The patch a binder has to cover here is chemically mixed. An exposed β-strand offers backbone groups for hydrogen bonding, and its side chains alternate between acidic, polar and aromatic. Beside it, a helix presents a greasy residue next to a positively charged one. A good binder must bury nonpolar surface and pair its charges without leaving polar groups stranded.

The target is an Imm42 family immunity protein from Pasteurellaceae, and the binder is a nanobody. Everything below was computed: both the structures and the shifts in binding are predictions, and none was measured. Residues are numbered sequentially along each chain.

Target sequence: MIIGDPFKFAIGFNLIKEWNEDSTPWINGIYDIYIYGVKYPDKLYVTEFNTNLKYLFYNLIKDMKFVDRQVVNHFLKNINDDEYTLFLLENKFLFSLESSDMNDHGLKIFYMADKMYDYIIVQNGSNIELFNFYFGDVINVFQEFSKLDFNGSIIPDNSDVAISKRVD

Starting binder sequence: EVQLVESGGGLVQAGGSLRLSCAASGSILNAKNMGWYRQAPGKQRVVVASIDFSGDIDYSNSVKGRFTISRDNAKNTVYLQMNSLKPEDTAVYYCWLKRFSGKEYWGQGTQVTVSS

The two are predicted to dock like this:
């Protein structure tokens, strides 16, 4: 299933029946982020949704603070400054969207917003890219994702296991 | 994919002024650098002026004090105000955009001809 427009911004998720047991609280599946037709990650990672993702988007919507563009620029100039990054994260100016498995492979995906734009910053090893959207194009996808109930709704279908192909 | 379209070129007498515009097909907020290059007949394309994502500006020595680069993020447009034009400024002027990934985009160019 994909939430949002994969040619702008979308979140893909697929619950895989074979990866889940009815007796456990764990919900495992495939988690992808689409940015202007590009799927992140480009590899298959297993993601545990209740631990990694369920509360990420709920807390983002509840707690996020707007920045101005000068803060975005300063973050980009200092993207390798872990203390500054942690300061932004702790104060809810910046959010990390990557799963722990993405992060373990050097893929970080950051979100910040001002009142005019949503900003996504992708750091993939030493490569950095900035994407901007009109405010709402990204955060509305987070809001729709945060409404999903994963705890009682493991509905694997073999057609739903279709791994999202990279849109080039 | 970003498309860049230049306008404002033409024929002008020495000492005159022209204003070049470069309209981008997408948001310029995601550009690491934007700017202008020029290519005179029989020469290599060289940088004229650039502006980075934070507003830092750089000019070639040959145009400092005469040319001004600026941008309008809301219109996705970068400008080059060219004053005190000289015959040696005669060239095709190209708009240029560089993403943070390093990917570069070029316009088709606009001719500027400065008569003596």

On the target, the strand runs from Asn127 to Tyr134, the helix supplies Asn73, Leu76 and Lys77, and Tyr36, Ile79 and Asn80 sit in loops. In the starting model, the binder's CDR3 lay along the strand, with Arg99 paired to target Glu129. CDR2 covered the helix through Phe53 and Asp56, and CDR1 reached the far end of the strand.

Round 1 tested F100W, in CDR3. The modeled complex suggested that this mutation, versus the starting design, greatly loosened binding to the target. Phe100 had packed against target Leu76 and Leu130, while the new tryptophan could not be placed reliably. Both side chains are aromatic and largely nonpolar, so the likelier problem is tryptophan's extra size. The starting design remained the best so far.

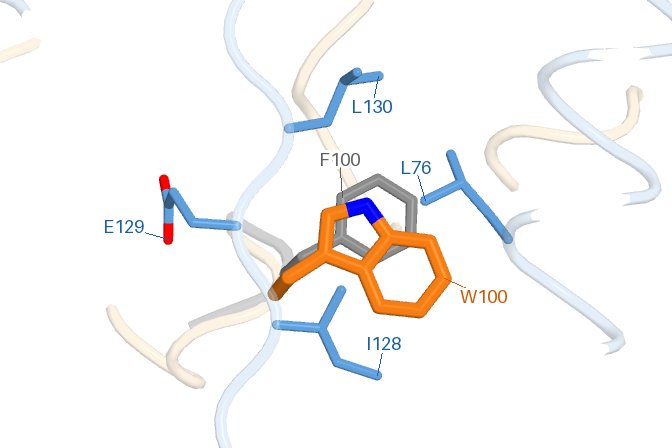
Close-up of F100W near target Leu76 and Leu130, with the old side chain in gray, the new one in orange and the target's residues in blue. Dashes in these pictures mark polar contacts in a single prediction; the text counts only contacts that most of the models share.

Round 2 tested K98E, also in CDR3. Binding was evaluated for this mutation, which was predicted to hurt it badly. Lys98 had no lasting contact with the target, and the glutamate had no dependable position either. The change reverses a charge, but the contacts do not show why that should matter so much. The starting design was kept.

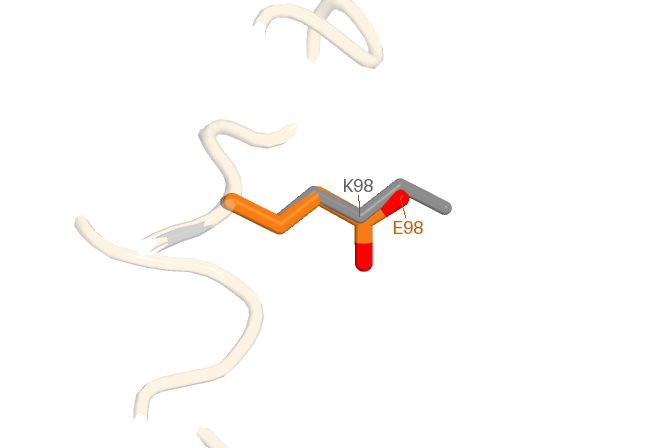
Close-up of K98E, with the variant laid onto the earlier design's pose and no target residue close enough to be drawn.

Round 3 tested S101E, further along CDR3. The glutamate was expected to lower affinity for the target by a large margin. Ser101 had shared a backbone-to-backbone hydrogen bond with target Ile128, and its side chain had bonded to Glu129. The replacement had no trustworthy placement. Glutamate is much larger than serine, which may be too much for this spot. The starting design still stood.

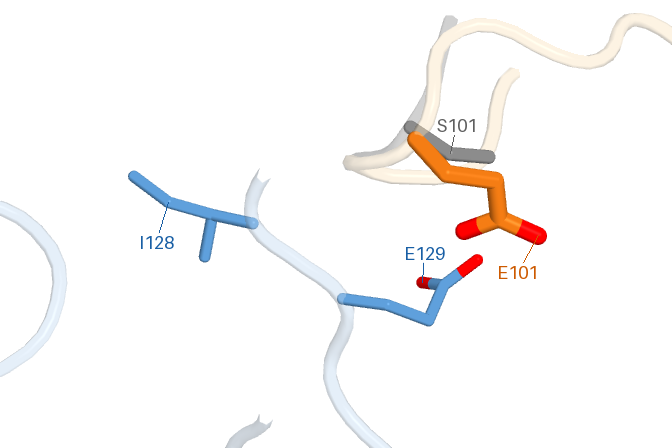
Close-up of S101E near target Ile128 and Glu129, with the variant laid onto the earlier design's pose.

Round 4 tested G102K, next along CDR3. The mutation was predicted to be favorable for binding, and it became the best design so far. Gly102 had no steady contact with the target, whereas the lysine packed against Asn80, probably because glycine has no side chain to reach with. CDR1 also resettled: Ser27 and Asn30 now packed on target Tyr36, and Leu29 on Tyr134. In exchange, Ser27 lost a hydrogen bond to Asn132, Leu29 a backbone one to Arg69, and Ser54 one to Lys77.

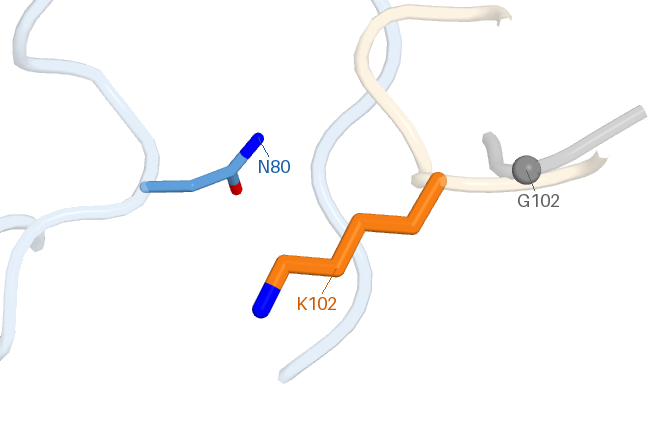
Close-up of G102K near target Asn80.

Round 5 tested R99Y, in CDR3. The mutation was predicted to render the binder far less potent at binding the target. Arg99 had packed on target Glu129 and formed a salt bridge with it; the tyrosine settled nowhere with confidence. Tyrosine is neutral at ordinary pH, so it could not replace that salt bridge, a plausible reason for the drop. The G102K design stayed in place.

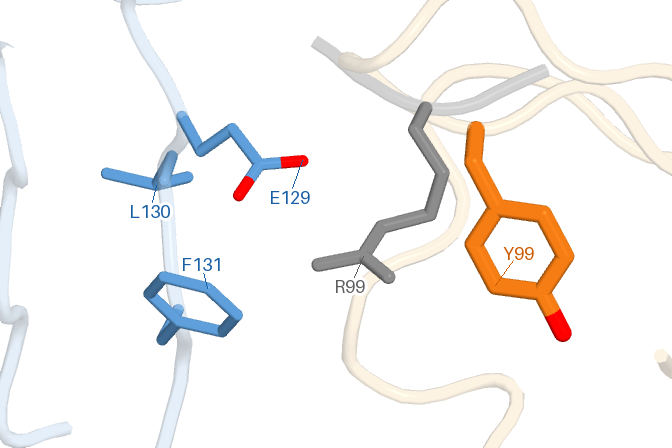
Close-up of R99Y near target Glu129, Leu130 and Phe131.

Round 6 tested S101R, at the CDR3 serine. The modeled complex suggested that this mutation, versus the best design so far, loosened binding to the target severely. In that design Ser101 met Glu129 three ways: by a backbone hydrogen bond, by a side-chain one and by packing. The arginine's position was unclear. Its positive charge should suit Glu129, so size is again the likelier obstacle. The G102K design was retained.

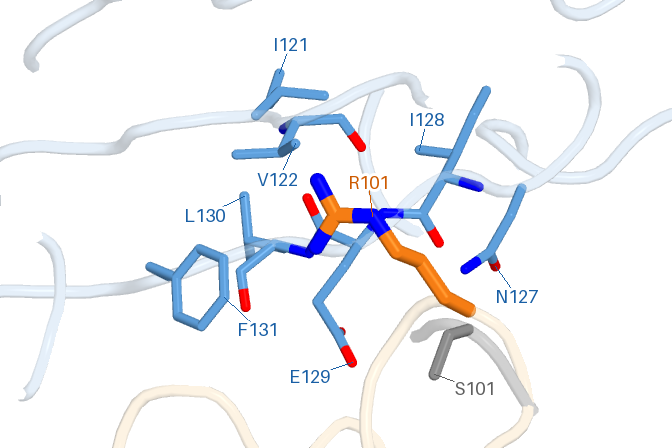
Close-up of S101R near target Ile128, Glu129 and Leu130, with the variant laid onto the earlier design's pose.

Round 7 tested N30L, in CDR1. Binding was evaluated for this mutation, which was predicted to hurt it strongly. Asn30 had packed on target Tyr36 and Phe131 while its side chain hydrogen-bonded to the backbone of Asn132. Leucine is of similar size but cannot form that bond, which may explain the loss; its own pose was too uncertain to read. The G102K design went forward again.

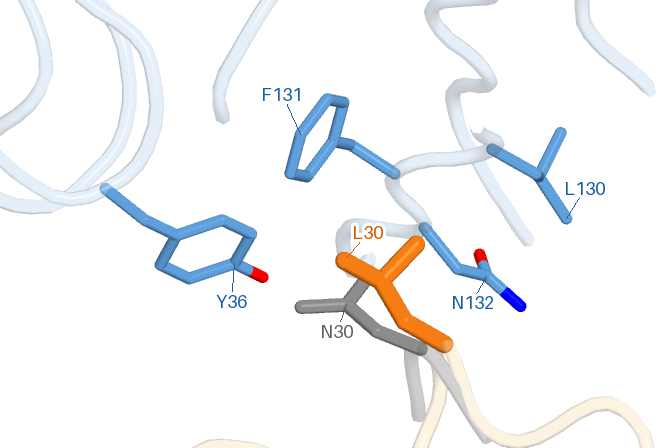
Close-up of N30L near target Tyr36, Phe131 and Asn132, with the variant laid onto the earlier design's pose.

Round 8 tested R99K, back at the CDR3 arginine. The lysine was expected to lower affinity for the target by a wide margin. It keeps the positive charge that Arg99 had set against Glu129, yet it could not be positioned with confidence. Charge alone therefore seems insufficient. Arginine's broader head group, able to form several hydrogen bonds at once, may be what counts. The G102K design held.

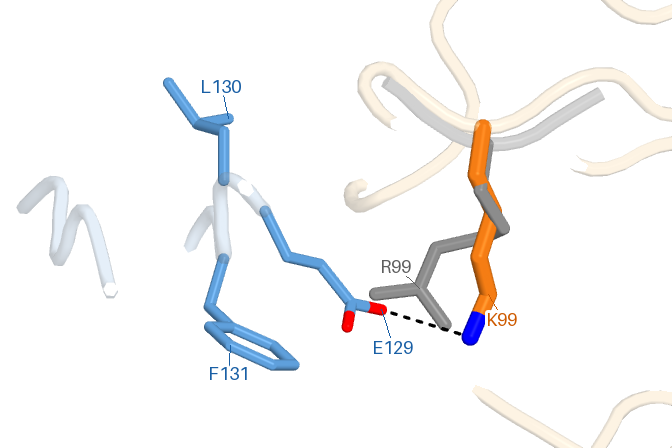
Close-up of R99K near target Glu129, Leu130 and Phe131.

Round 9 tested S27T, at the start of CDR1. The mutation was predicted to be favorable for binding, and the design carrying both G102K and S27T became the best so far. Serine and threonine made the same listed contact, packing on target Tyr36, so the contacts alone do not separate them. Threonine's additional methyl group may offer the tyrosine ring slightly more nonpolar surface while the hydroxyl is kept.

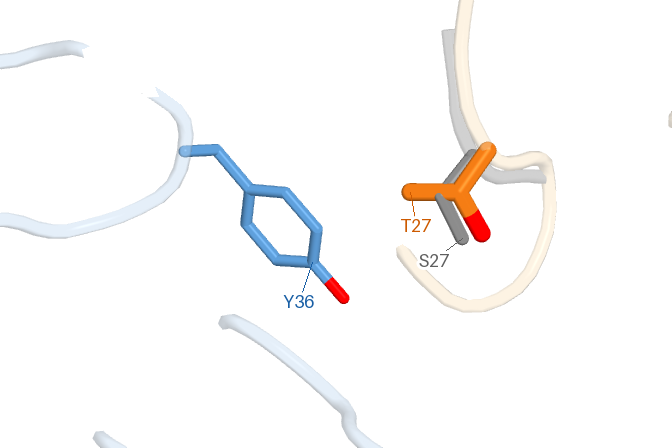
Close-up of S27T near target Tyr36.

Round 10 tested N30Y, in CDR1. The mutation was predicted to render the binder far less potent at binding the target. As before, Asn30 packed on Tyr36 and Phe131 and bonded through its side chain to the backbone of Asn132. Tyrosine also has a polar group, but it is much bulkier, and no reliable placement emerged. Its size is the probable difficulty. The G102K and S27T design was kept.

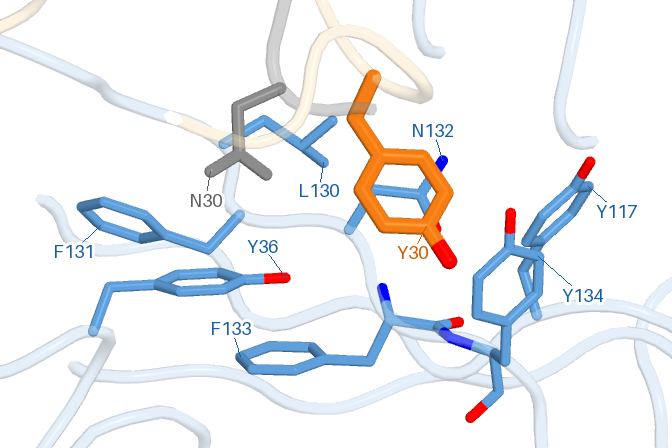
Close-up of N30Y near target Tyr36, Phe131 and Asn132, with the variant laid onto the earlier design's pose.

Round 11 tested S101T, in CDR3. The modeled complex suggested that this mutation, versus the best design so far, loosened binding to the target by a large amount. The threonine still packed on Glu129 but lost both of serine's hydrogen bonds to it. Nearby, Arg99 lost its packing on Glu129 and its bond to the backbone of Leu130, and Phe100 lost a backbone hydrogen bond to Glu129. Even one more methyl group may crowd this position. The best design was unchanged.

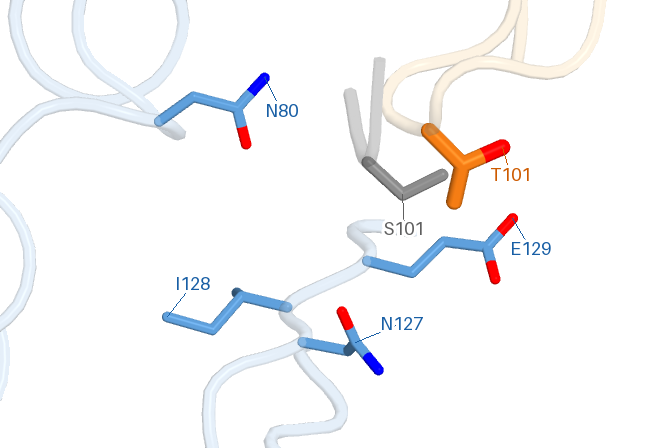
Close-up of S101T near target Asn80, Ile128 and Glu129.

Round 12 tested T27L, in CDR1. Binding was evaluated for this mutation, which was predicted to hurt it greatly. Thr27 had packed on target Tyr36, but the leucine found no well-defined position there. Leucine is more nonpolar and has no hydroxyl group, so this spot may not tolerate a purely greasy side chain, though the contacts do not settle the point. Thr27 stayed.

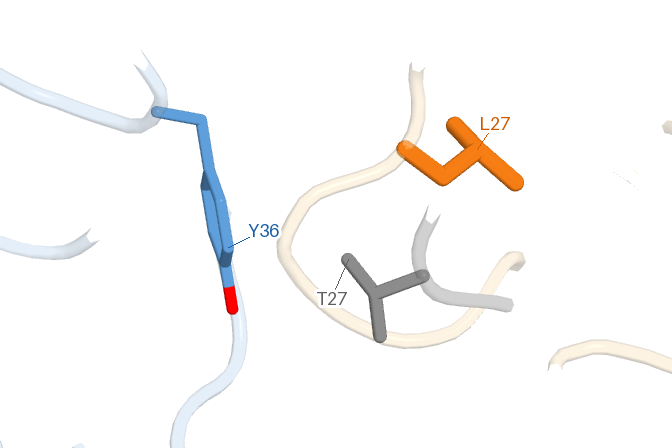
Close-up of T27L near target Tyr36, with the variant laid onto the earlier design's pose.

Round 13 tested S54D, in CDR2. The aspartate was expected to lower affinity for the target, by a clear but not drastic amount. Ser54 had only grazed target Asn73 and Lys77, whereas the aspartate formed a hydrogen bond to Asn73. A negative charge near Lys77 sounds helpful, but no salt bridge between them appeared, and the contacts do not explain the decline. Ser54 was kept.

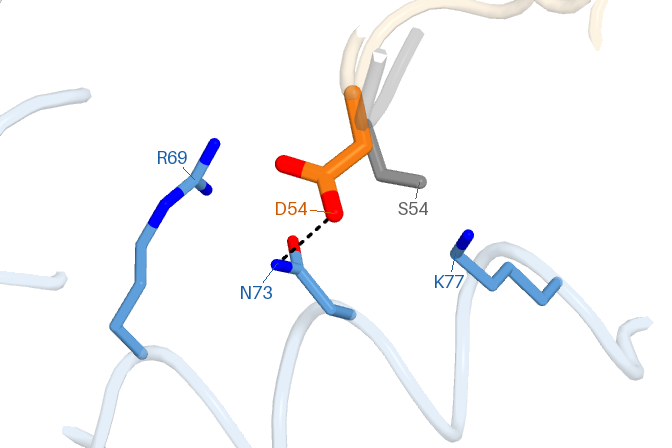
Close-up of S54D near target Asn73 and Lys77.

Round 14 tested F53R, also in CDR2. The mutation was predicted to be highly unfavorable for binding. Phe53 had packed across target Asn73, Leu76 and Lys77, and the arginine could not be confidently located. Arginine is a poor match for a nonpolar contact with Leu76, and its positive charge would sit near that of Lys77. Phe53 stayed in the best design so far.

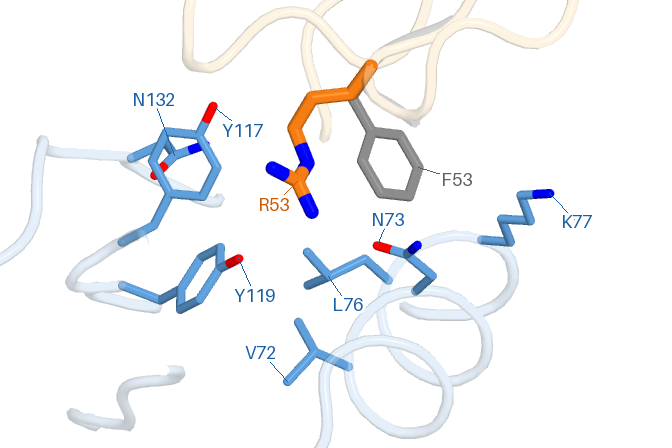
Close-up of F53R near target Asn73, Leu76 and Lys77, with the variant laid onto the earlier design's pose.

Round 15 tested F53Y, at the same phenylalanine. The mutation was predicted to render the binder much less potent at binding the target. On paper the contacts improved: tyrosine kept all of the packing, and its side chain added hydrogen bonds to the backbone of Asn73 and Lys77. But binder Lys32 lost its packing on target Lys77, and Arg99 its bond to the backbone of Leu130. The added hydroxyl may cost more than it returns in this largely nonpolar contact. Phe53 was retained.

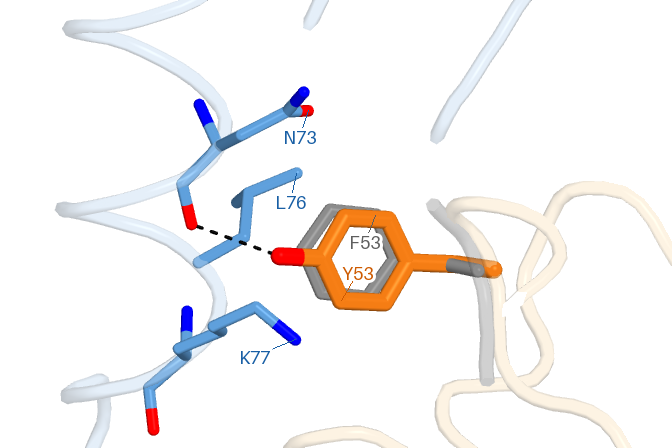
Close-up of F53Y near target Asn73, Leu76 and Lys77.

Round 16 tested L29F, in CDR1. The modeled complex suggested that this mutation, versus the best design so far, loosened binding to the target heavily. Leu29 had packed against target Asn132, Phe133 and Tyr134. An aromatic ring might seem at home there, but the phenylalanine had no settled pose, perhaps because it is larger than leucine. Leu29 remained.

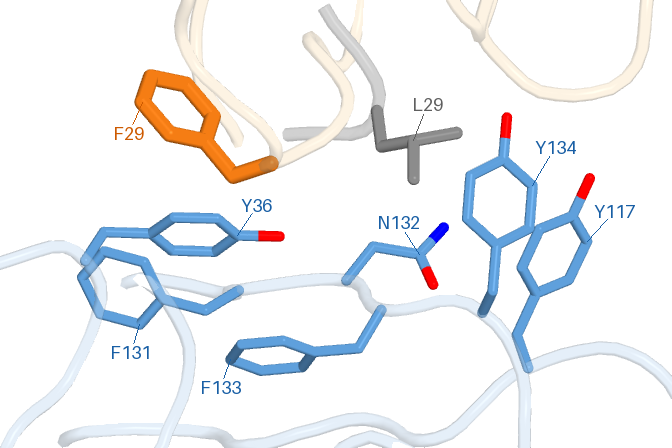
Close-up of L29F near target Asn132, Phe133 and Tyr134, with the variant laid onto the earlier design's pose.

Round 17 tested S101N, in CDR3. Binding was evaluated for this mutation, which was predicted to hurt it substantially. Asparagine kept a side-chain hydrogen bond to Glu129 and the packing there, and Leu29 gained a backbone hydrogen bond to Asn132. However, the backbone bonds from position 101 and Phe100 to Glu129 disappeared, as did Arg99's packing on Glu129 and its bond to the backbone of Leu130. Asparagine's greater size may have disturbed the loop. Ser101 stayed.

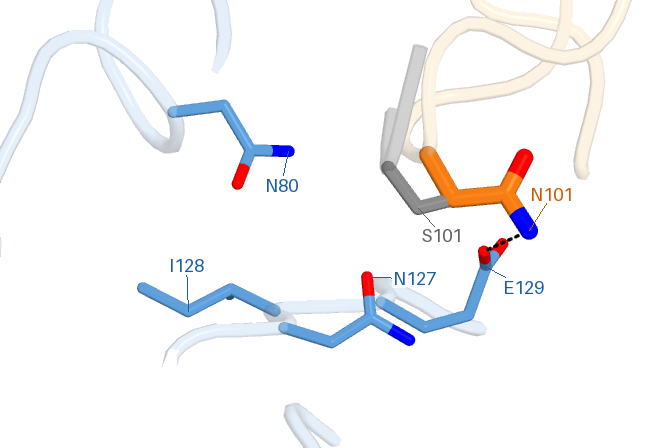
Close-up of S101N near target Asn80, Ile128 and Glu129.

Round 18 tested S54F, in CDR2. The phenylalanine was expected to lower affinity for the target by a large margin. It did pack on Asn73, Leu76 and Lys77, far more contact than Ser54 had made. Yet neighboring Phe53 gave up Asn73 and Lys77 for Leu130 and Asn132, and Lys32 lost its packing on Lys77. The bulky newcomer probably displaced a residue already doing that job. Ser54 was kept.

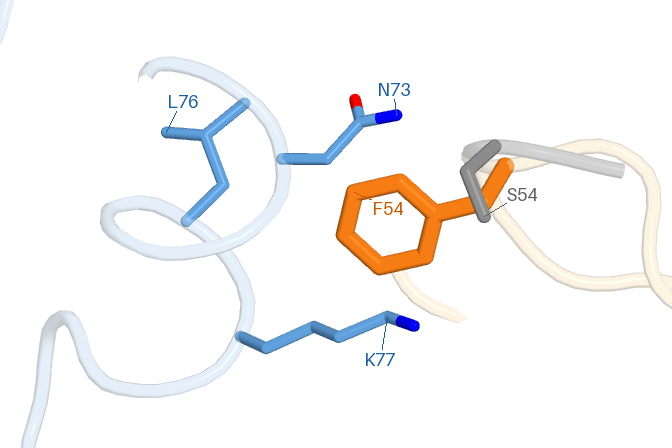
Close-up of S54F near target Asn73, Leu76 and Lys77.

The best design overall was therefore the starting binder with G102K and S27T. It was predicted to bind far better than the start, although its modeled interface carries only moderate confidence.

Final binder sequence: EVQLVESGGGLVQAGGSLRLSCAASGTILNAKNMGWYRQAPGKQRVVVASIDFSGDIDYSNSVKGRFTISRDNAKNTVYLQMNSLKPEDTAVYYCWLKRFSKKEYWGQGTQVTVSS

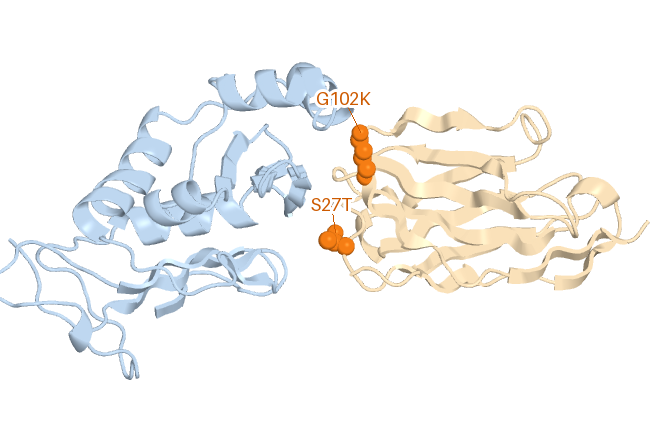
The whole final complex, with the target in pale blue, the binder in pale orange and the side chains that differ from the start shown as orange spheres.

For this target, the predictions favor a CDR3 that keeps arginine at 99 to meet Glu129, since neither a neutral ring nor a lysine served in its place. They favor phenylalanine at 100 against Leu76 and Leu130, and serine at 101, where every larger residue tried was predicted to be much worse, whatever its charge. At 102, a lysine reaching Asn80 was preferred to glycine. Lys98 is best left alone, though the reason is unclear.

On the helix side, the predictions favor a purely nonpolar ring at 53, with a small serine beside it at 54. Asp56 forms a salt bridge with Lys77 and looks worth keeping, but it was never varied. In CDR1, they favor threonine at 27 near Tyr36, leucine at 29 and asparagine at 30, whose side chain combines modest size with a hydrogen bond to the strand's backbone. The main things to avoid are extra bulk where the fit is already close, polar or charged groups in place of Phe53, and new contacts that pull neighboring residues away from theirs.